Side-chain substitutions in a nanobody against a GreA/GreB N-terminal domain

The target is a protein annotated as containing the N-terminal domain of the GreA/GreB transcription elongation factors. The site considered here lies on its helices and mixes hydrophobic side chains with polar and charged ones.

Target sequence: MTTILTVEGVKKIKEELEYVISSKLLEVEQRLELIRKHGGDIKDATEERDFYKGRIPYLENMLATAKIVGRE

The binder is a nanobody, a single antibody domain whose three variable loops, CDR1, CDR2 and CDR3, are supported by a framework. Residues are numbered sequentially along each chain, without an antibody numbering scheme.

Starting nanobody sequence: QVQLVESGGGLVQTGDSLRLSCAASGRTFDILVLGWFRQAPGKERELVAAISRSSGTAYYADFAKGRFTISRDNAKNMLYLRMSSLKPEDTAVYYCAALVQFYTDGDTSFKLYWGQGTQVTVSS

The predicted pose of the binder on its target:
Amino acid sequence: MTTILTVEGVKKIKEELEYVISSKLLEVEQRLELIRKHGGDIKDATEERDFYKGRIPYLENMLATAKIVGRE
Amino acid sequence: QVQLVESGGGLVQTGDSLRLSCAASGRTFDILVLGWFRQAPGKERELVAAISRSSGTAYYADFAKGRFTISRDNAKNMLYLRMSSLKPEDTAVYYCAALVQFYTDGDTSFKLYWGQGTQVTVSS
């Protein structure tokens, strides 16, 4: 599906991809390290990590299929 | 293969400001996000703030908004946290963290690197 974006819109999606997904992945990876050290059920945290990791290709595909128009 | 060294911690009084620094070395080009975590005694480590290395876009935990500012200097491989209006509840060990992206056979993986921590103590 084609997404219509400005140059500034593309930049903002890239920034939010890096910020939001990477920040959430930071929190989940820290939690996984604690579970590996102390034991316990890793399943929920692993599923959450995989969900955020899966979002990266989705957002990158939006950028790859975007049609860029004007400055706005 | 990223090393992180924090500095700037210390003992301060309520209402003071303090700036933490973190020097990154090694394969710093592959860093996506730099961040600060903190851990008070008996508590879990919690995210304070994070910043995209490339864009400078920042995220702050609710308790940090309006009081703390994260920044980075890519040329010097430095990460900073300026803390103002400090309170006794900000007392913790503060850790620098780096989220590094790796590529293996067309797949993307991530690894989180940690510094050793710097103590911040805020007295009443």

Every structure and every effect on binding described here is computed by structure prediction, and none is measured. Each design is made from, and compared with, the best design so far, called the parent. The first parent is the starting nanobody, which the model cannot place on the target with confidence.

1. The first design changes the binder's leucine 112 to glycine, in CDR3. With the parent's position uncertain, Leu112 has no assignable contacts. The predicted call is that the substitution reduces binding. The variant also lacks a reliable placement, so contacts cannot explain the result, although glycine does remove a hydrophobic side chain and loosen the backbone. The parent is kept.

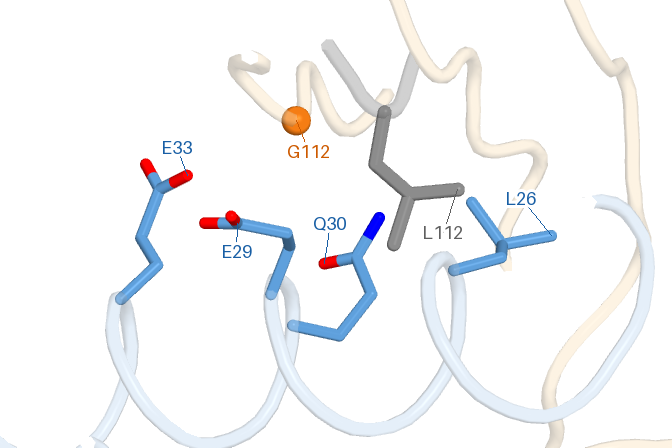
Leucine 112 to glycine, with the old side chain in gray, the new residue in orange and the target's Leu26, Glu29, Gln30 and Glu33 in blue. The close-ups each come from a single predicted structure, whose polar contacts are dashed; the description keeps to bonds found in a majority of the models.

2. This design changes the binder's valine 33 to glutamine in CDR1 and tyrosine 59 to isoleucine in CDR2. Neither original residue has a known partner on the target. Against the parent, the variant likely loses on binding. Its placement remains uncertain, and the loss cannot be assigned to either substitution. Both are discarded.

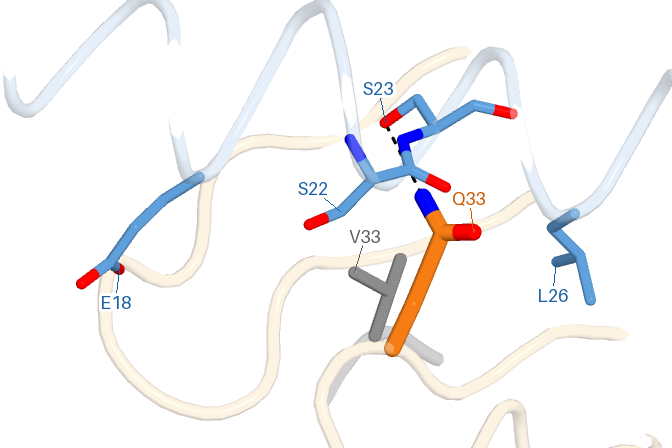
Valine 33 to glutamine, with the target's Glu18, Ser22, Ser23 and Leu26.

3. The binder's phenylalanine 110, in CDR3 and likewise without defined contacts, is changed to leucine. Of the two, parent and variant, the better predicted binder is neither. The variant is still not reliably docked, so the tie says little about the value of an aromatic ring here. Phe110 stays.

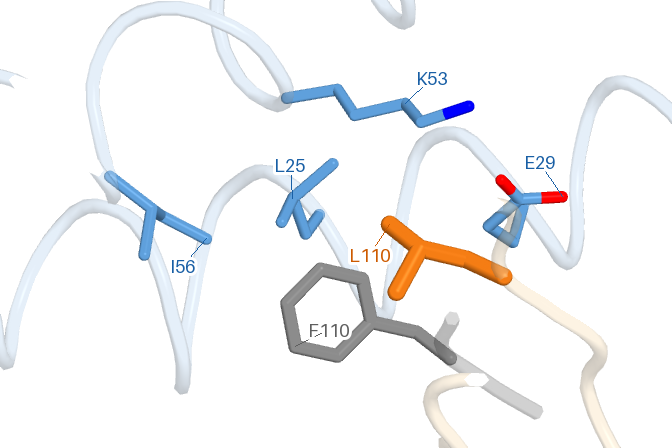
Phenylalanine 110 to leucine, with the target's Leu25, Glu29, Lys53 and Ile56.

4. This design changes the binder's serine 52 to arginine in CDR2 and phenylalanine 110 to tyrosine. Neither has established contacts in the parent. Modeling suggests that the binder gains affinity for the target, and it now takes up a defined position. Arg52 lies against the target's Glu18 and Ile21 and forms a salt bridge with Glu18, while Tyr110 rests on the target's Leu25 and Glu29. Arginine plausibly suits this spot because it offers both a hydrocarbon stem and a positive tip, and tyrosine suits a partly polar surface. Their separate contributions are unknown. The variant becomes the parent.

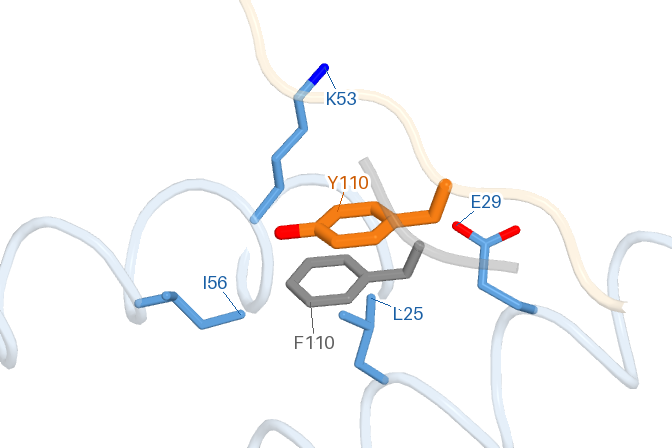
Phenylalanine 110 to tyrosine, with the target's Leu25, Glu29, Lys53 and Ile56.

5. The binder's leucine 112, which now lies against the target's Glu29 and Gln30, is changed to valine. The predicted effect on binding is unfavorable. The model no longer settles on a position for the nanobody. Valine is shorter and branches next to the backbone, so it may fail to reach the hydrocarbon portions of those two target side chains. Leu112 is retained.

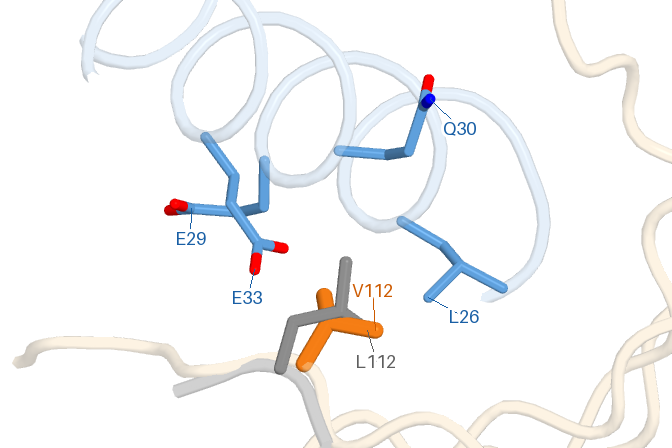
Leucine 112 to valine, with the target's Leu26, Glu29, Gln30 and Glu33.

6. This design changes the binder's arginine 52 to lysine and leucine 112 to methionine. Arg52 pairs with the target's Glu18 and touches Ile21, while Leu112 meets the target's Glu29 and Gln30. The takeaway is that predicted binding deteriorates sharply. The docking again becomes uncertain. Lysine keeps the charge but lacks arginine's flat, hydrogen-bonding end group, and methionine is hydrophobic but more flexible than leucine. Either difference could be responsible, and neither substitution is kept.

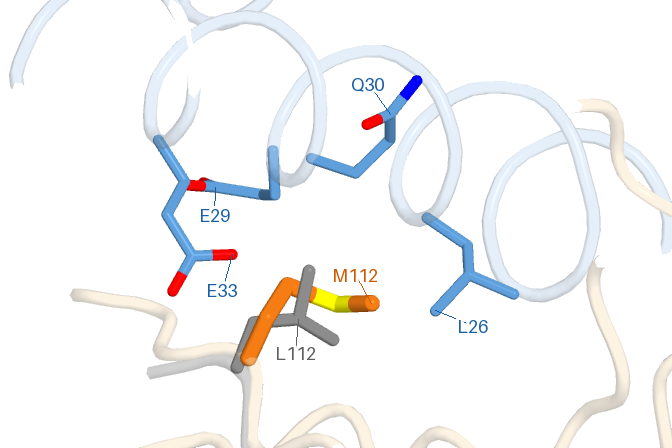
Leucine 112 to methionine, with the target's Leu26, Glu29, Gln30 and Glu33.

7. In CDR1, the binder's leucine 32, which touches the target's Ile21, is changed to tyrosine. The computed call is that this enhances binding. Tyr32 also touches Ile21, and the neighboring Val33 loses contact with the target's Ser22, so the contacts alone do not account for the gain. The broad ring may simply cover the isoleucine better. This design becomes the parent.

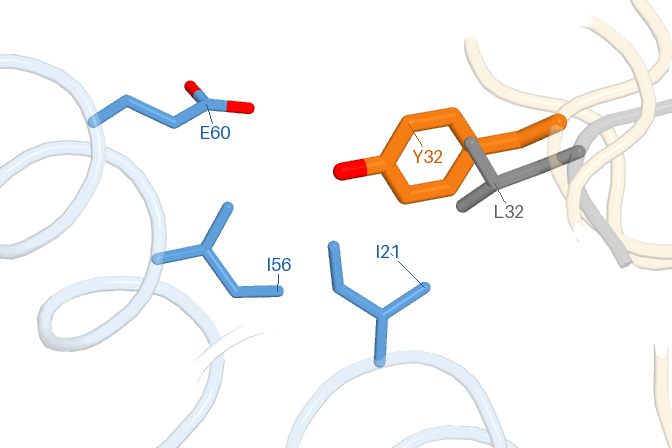
Leucine 32 to tyrosine, with the target's Ile21, Ile56 and Glu60.

8. This design changes the binder's alanine 50 to glycine and tyrosine 59 to asparagine, both in CDR2. Ala50 sits against the target's Ser22, and Tyr59 against its Tyr19 and Ser23. Against the parent, the variant likely wins on binding by a wide margin. Gly50 only grazes the target's Ser22 and Leu26. Asn59 keeps the contact with Tyr19 and hydrogen-bonds to the target's Ser22 and the backbone of Glu18. In CDR1, Tyr32 now reaches the target's Leu25, and Val33 reaches Ser22 and Leu26, although Arg52 no longer lies snugly along Glu18. The smaller residues may let the helix settle closer, with the asparagine amide supplying polar anchorage. Both substitutions are carried forward, and they share the credit.

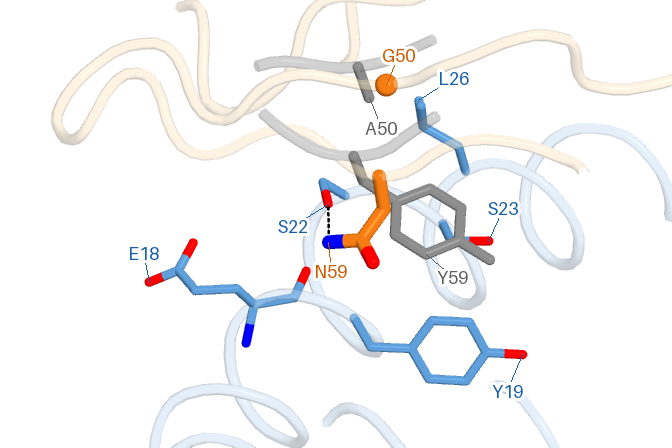
Tyrosine 59 to asparagine and alanine 50 to glycine, with the target's Glu18, Tyr19, Ser22, Ser23 and Leu26.

9. This design changes the binder's serine 55 to threonine in CDR2 and tyrosine 103 to phenylalanine in CDR3. Ser55 hydrogen-bonds to the target's Glu18, whereas Tyr103 makes no lasting contact. Of the two designs, neither is predicted to be the better binder. Thr55 merely brushes Glu18, and Phe103 stays clear of the target. The serine's hydrogen bond therefore seems dispensable, perhaps because Arg52 also engages Glu18. The parent stands.

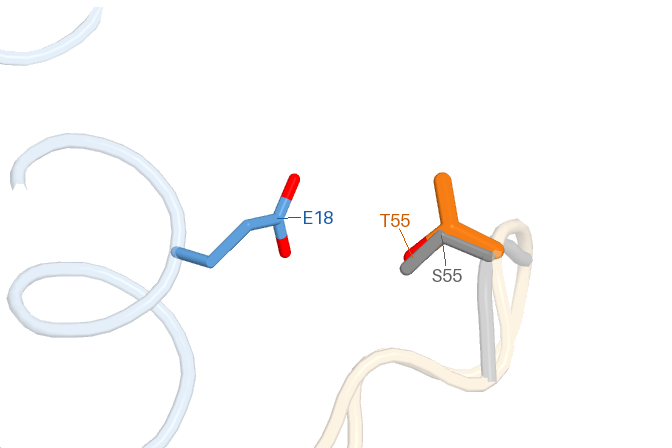
Serine 55 to threonine, with the target's Glu18.

10. Within CDR3, this design changes the binder's aspartate 107 to threonine and leucine 112 to asparagine. Asp107 forms a salt bridge with the target's Lys53, and Leu112 rests on the target's Glu29 and Gln30. Modeling suggests that the binder loses much affinity. Thr107 has no steady partner. Asn112 touches Glu29 and hydrogen-bonds to its backbone and to the target's Glu33. The binder's Leu99 gains contact with the target's Leu26, but framework residues Leu47 and Trp114 stop resting against the target's Glu27 and Glu33, respectively. The new hydrogen bonds apparently do not repay the lost charge pair and altered packing, though the two substitutions cannot be separated. Both are discarded.

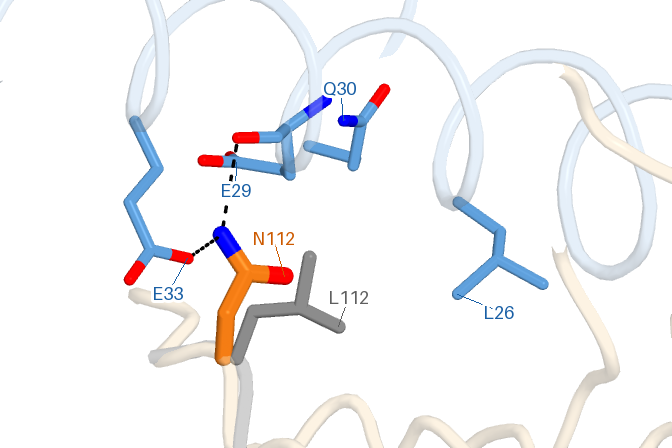
Leucine 112 to asparagine, with the target's Leu26, Glu29, Gln30 and Glu33.

11. This design changes the binder's glycine 50 to alanine and threonine 57 to serine, both in CDR2. Gly50 lightly touches the target's Ser22 and Leu26, and Thr57 lies against the target's Glu18. The predicted effect on binding is strongly unfavorable. Ser57 still meets Glu18, and Ala50 presses on Ser22. However, the binder's Val33 and Leu47 both lose Leu26, and Asn59 loses its hydrogen bond to Ser22. The added methyl group may hold the helix away, although a cost from Ser57 cannot be excluded. The parent is kept.

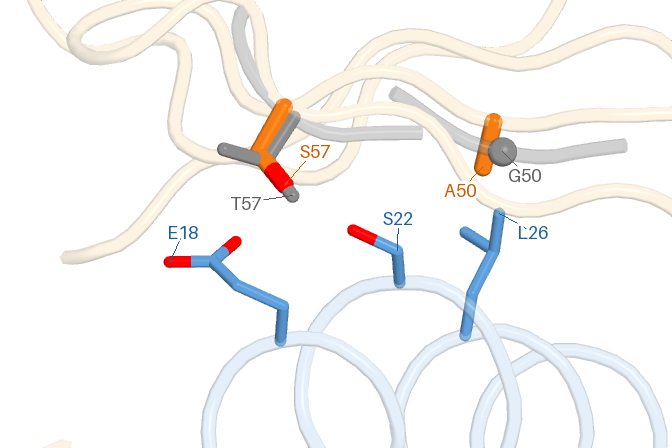
Threonine 57 to serine and glycine 50 to alanine, with the target's Glu18, Ser22 and Leu26.

12. The binder's valine 100, a CDR3 residue with no persistent target contact, is changed to glutamate. The takeaway is that predicted binding holds steady. Glu100 does not engage the target either, which probably explains why the charge is tolerated. The binder's Val33 loses contact with the target's Ser22, and Asn59 loses its hydrogen bond to that residue, without evident cost. Val100 stays.

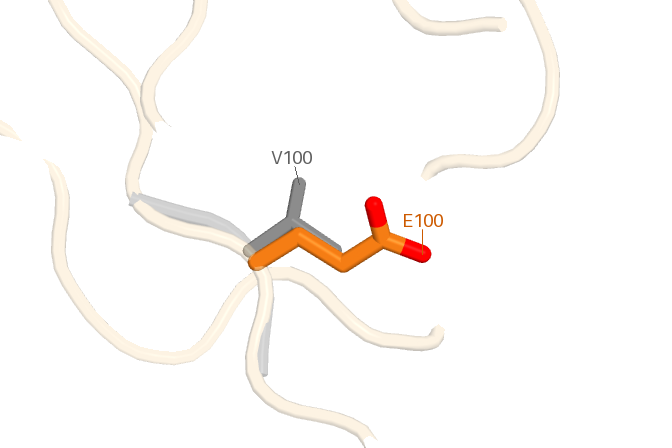
Valine 100 to glutamate, with no target residue near enough to be drawn.

13. This design changes the binder's glycine 50 to alanine and, in CDR3, threonine 104 to isoleucine. Gly50 skims the target's Ser22 and Leu26, and Thr104 has no regular partner. The predicted call is that the pair greatly reduces binding. Ile104 makes no steady contact, while Ala50 meets Ser22. As in design 11, Val33 and Leu47 let go of Leu26, and the hydrogen bond from Asn59 to Ser22 disappears. The repetition points toward alanine as the cause, and since design 12 tolerates losing that hydrogen bond, the packing around Leu26 may matter more. Neither substitution is kept.

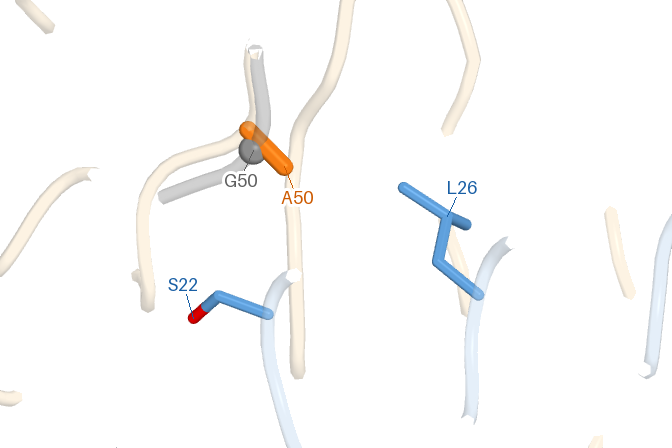
Glycine 50 to alanine, with the target's Ser22 and Leu26.

14. The binder's valine 33, which sits among the target's Ile21, Ser22 and Leu26, is changed to leucine. Against the parent, the variant likely loses heavily on binding. Leu33 keeps Ile21 and Leu26 but trades Ser22 for the target's Leu25. CDR2 also shifts: Thr57 gains a backbone hydrogen bond with Ser22, while Asn59 gives up its hydrogen bonds to Glu18 and Ser22 and instead leans on the target's Ser22 and Ser23. The longer side chain probably pushes the helix out of its fit. Val33 is retained.

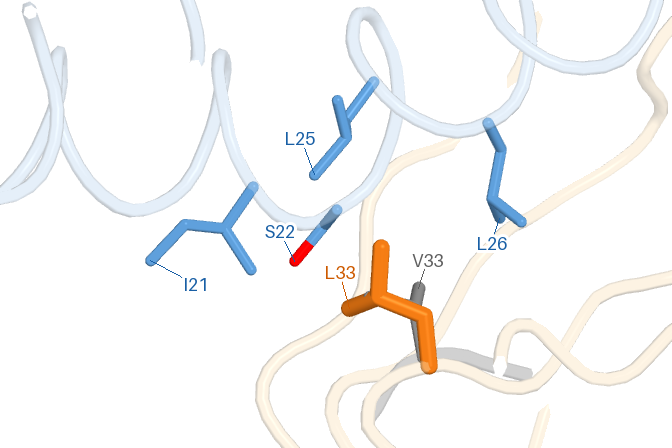
Valine 33 to leucine, with the target's Ile21, Ser22, Leu25 and Leu26.

15. This design changes the binder's glycine 50 to alanine and, in CDR3, threonine 108 to proline. Gly50 has slight contact with the target's Ser22 and Leu26, and Thr108 makes a backbone hydrogen bond with the target's Lys53. Of the two designs, the better predicted binder is the parent, by far. Ala50 again abuts Ser22, and Pro108 only grazes Lys53. The binder's Tyr32, Val33 and Leu47 lose the target's Leu25, Leu26 and Ser23, respectively. Crowding at position 50 is again plausible, but proline, which restricts the backbone and has no amide hydrogen, may add its own penalty. Both substitutions are discarded.

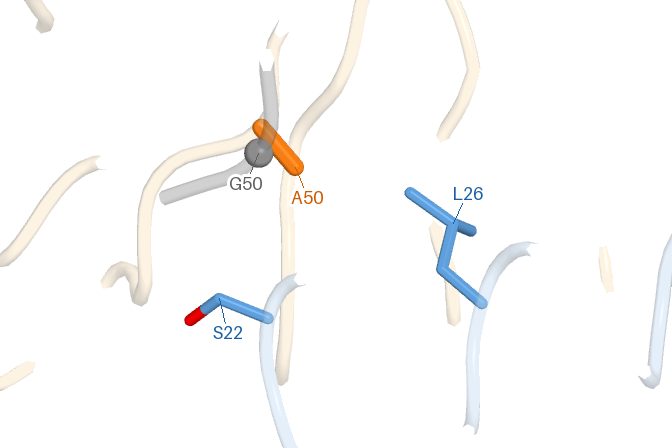
Glycine 50 to alanine, with the target's Ser22 and Leu26.

16. In CDR1, this design changes the binder's tyrosine 32 to serine and leucine 34 to alanine. Tyr32 covers the target's Ile21 and Leu25, while Leu34 has only marginal contact with the target's Leu26. Modeling suggests a large loss of affinity. Ser32 has no stable contact, and Ala34 remains at the fringe of Leu26. Uncovering the hydrophobic patch is a likely cause, although shrinking Leu34 could also weaken the loop's support. The parent is kept.

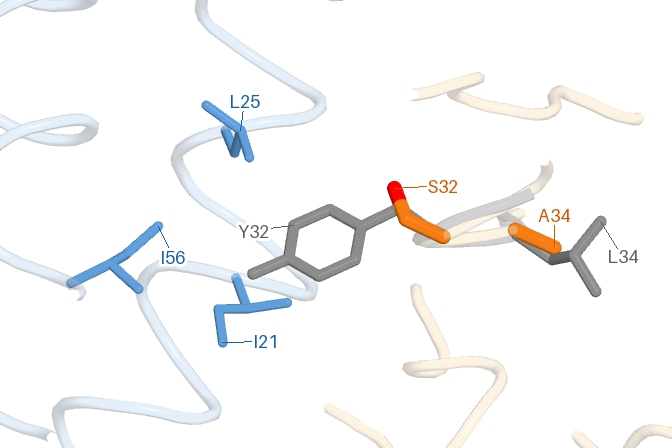
Tyrosine 32 to serine and leucine 34 to alanine, with the target's Ile21, Leu25 and Ile56.

The best design overall is design 8. It carries leucine 32 to tyrosine, alanine 50 to glycine, serine 52 to arginine, tyrosine 59 to asparagine and phenylalanine 110 to tyrosine. It is predicted to bind far better than the starting nanobody, and its interface is modeled with confidence.

Final nanobody sequence: QVQLVESGGGLVQTGDSLRLSCAASGRTFDIYVLGWFRQAPGKERELVAGIRRSSGTANYADFAKGRFTISRDNAKNMLYLRMSSLKPEDTAVYYCAALVQFYTDGDTSYKLYWGQGTQVTVSS

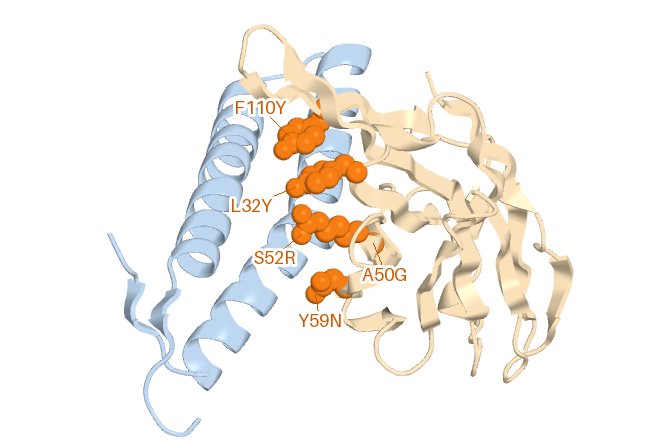
The whole final complex, with the target in pale blue, the binder in pale orange and the side chains that differ from the start as orange spheres.

The predictions favor a binder that closely covers the target's hydrophobic Ile21, Leu25 and Leu26. This calls for an aromatic ring at binder position 32 and a compact valine at 33, supported by Phe37, Leu47, Leu99 and Tyr110. Further along the helix, leucine is the preferred residue at binder position 112, against the target's Glu29 and Gln30, and Trp114 lies beside it and hydrogen-bonds to the target's Glu33. Near the target's Ser22, the models favor glycine at binder position 50 together with a small hydrogen-bonding amide at 59, though neither is tested alone.

Complementary charges border this core. The binder's Arg52 pairs with the target's Glu18 and Glu60, and its Asp107 pairs with the target's Lys53, which also hydrogen-bonds with Thr108 through the backbone. Binder positions 55, 100 and 103 appear tolerant of the substitutions tried. The predictions argue against added bulk at 33 or 50, a small side chain at 32 and shortening Leu112, and they suggest caution in altering either charged anchor or placing proline at 108.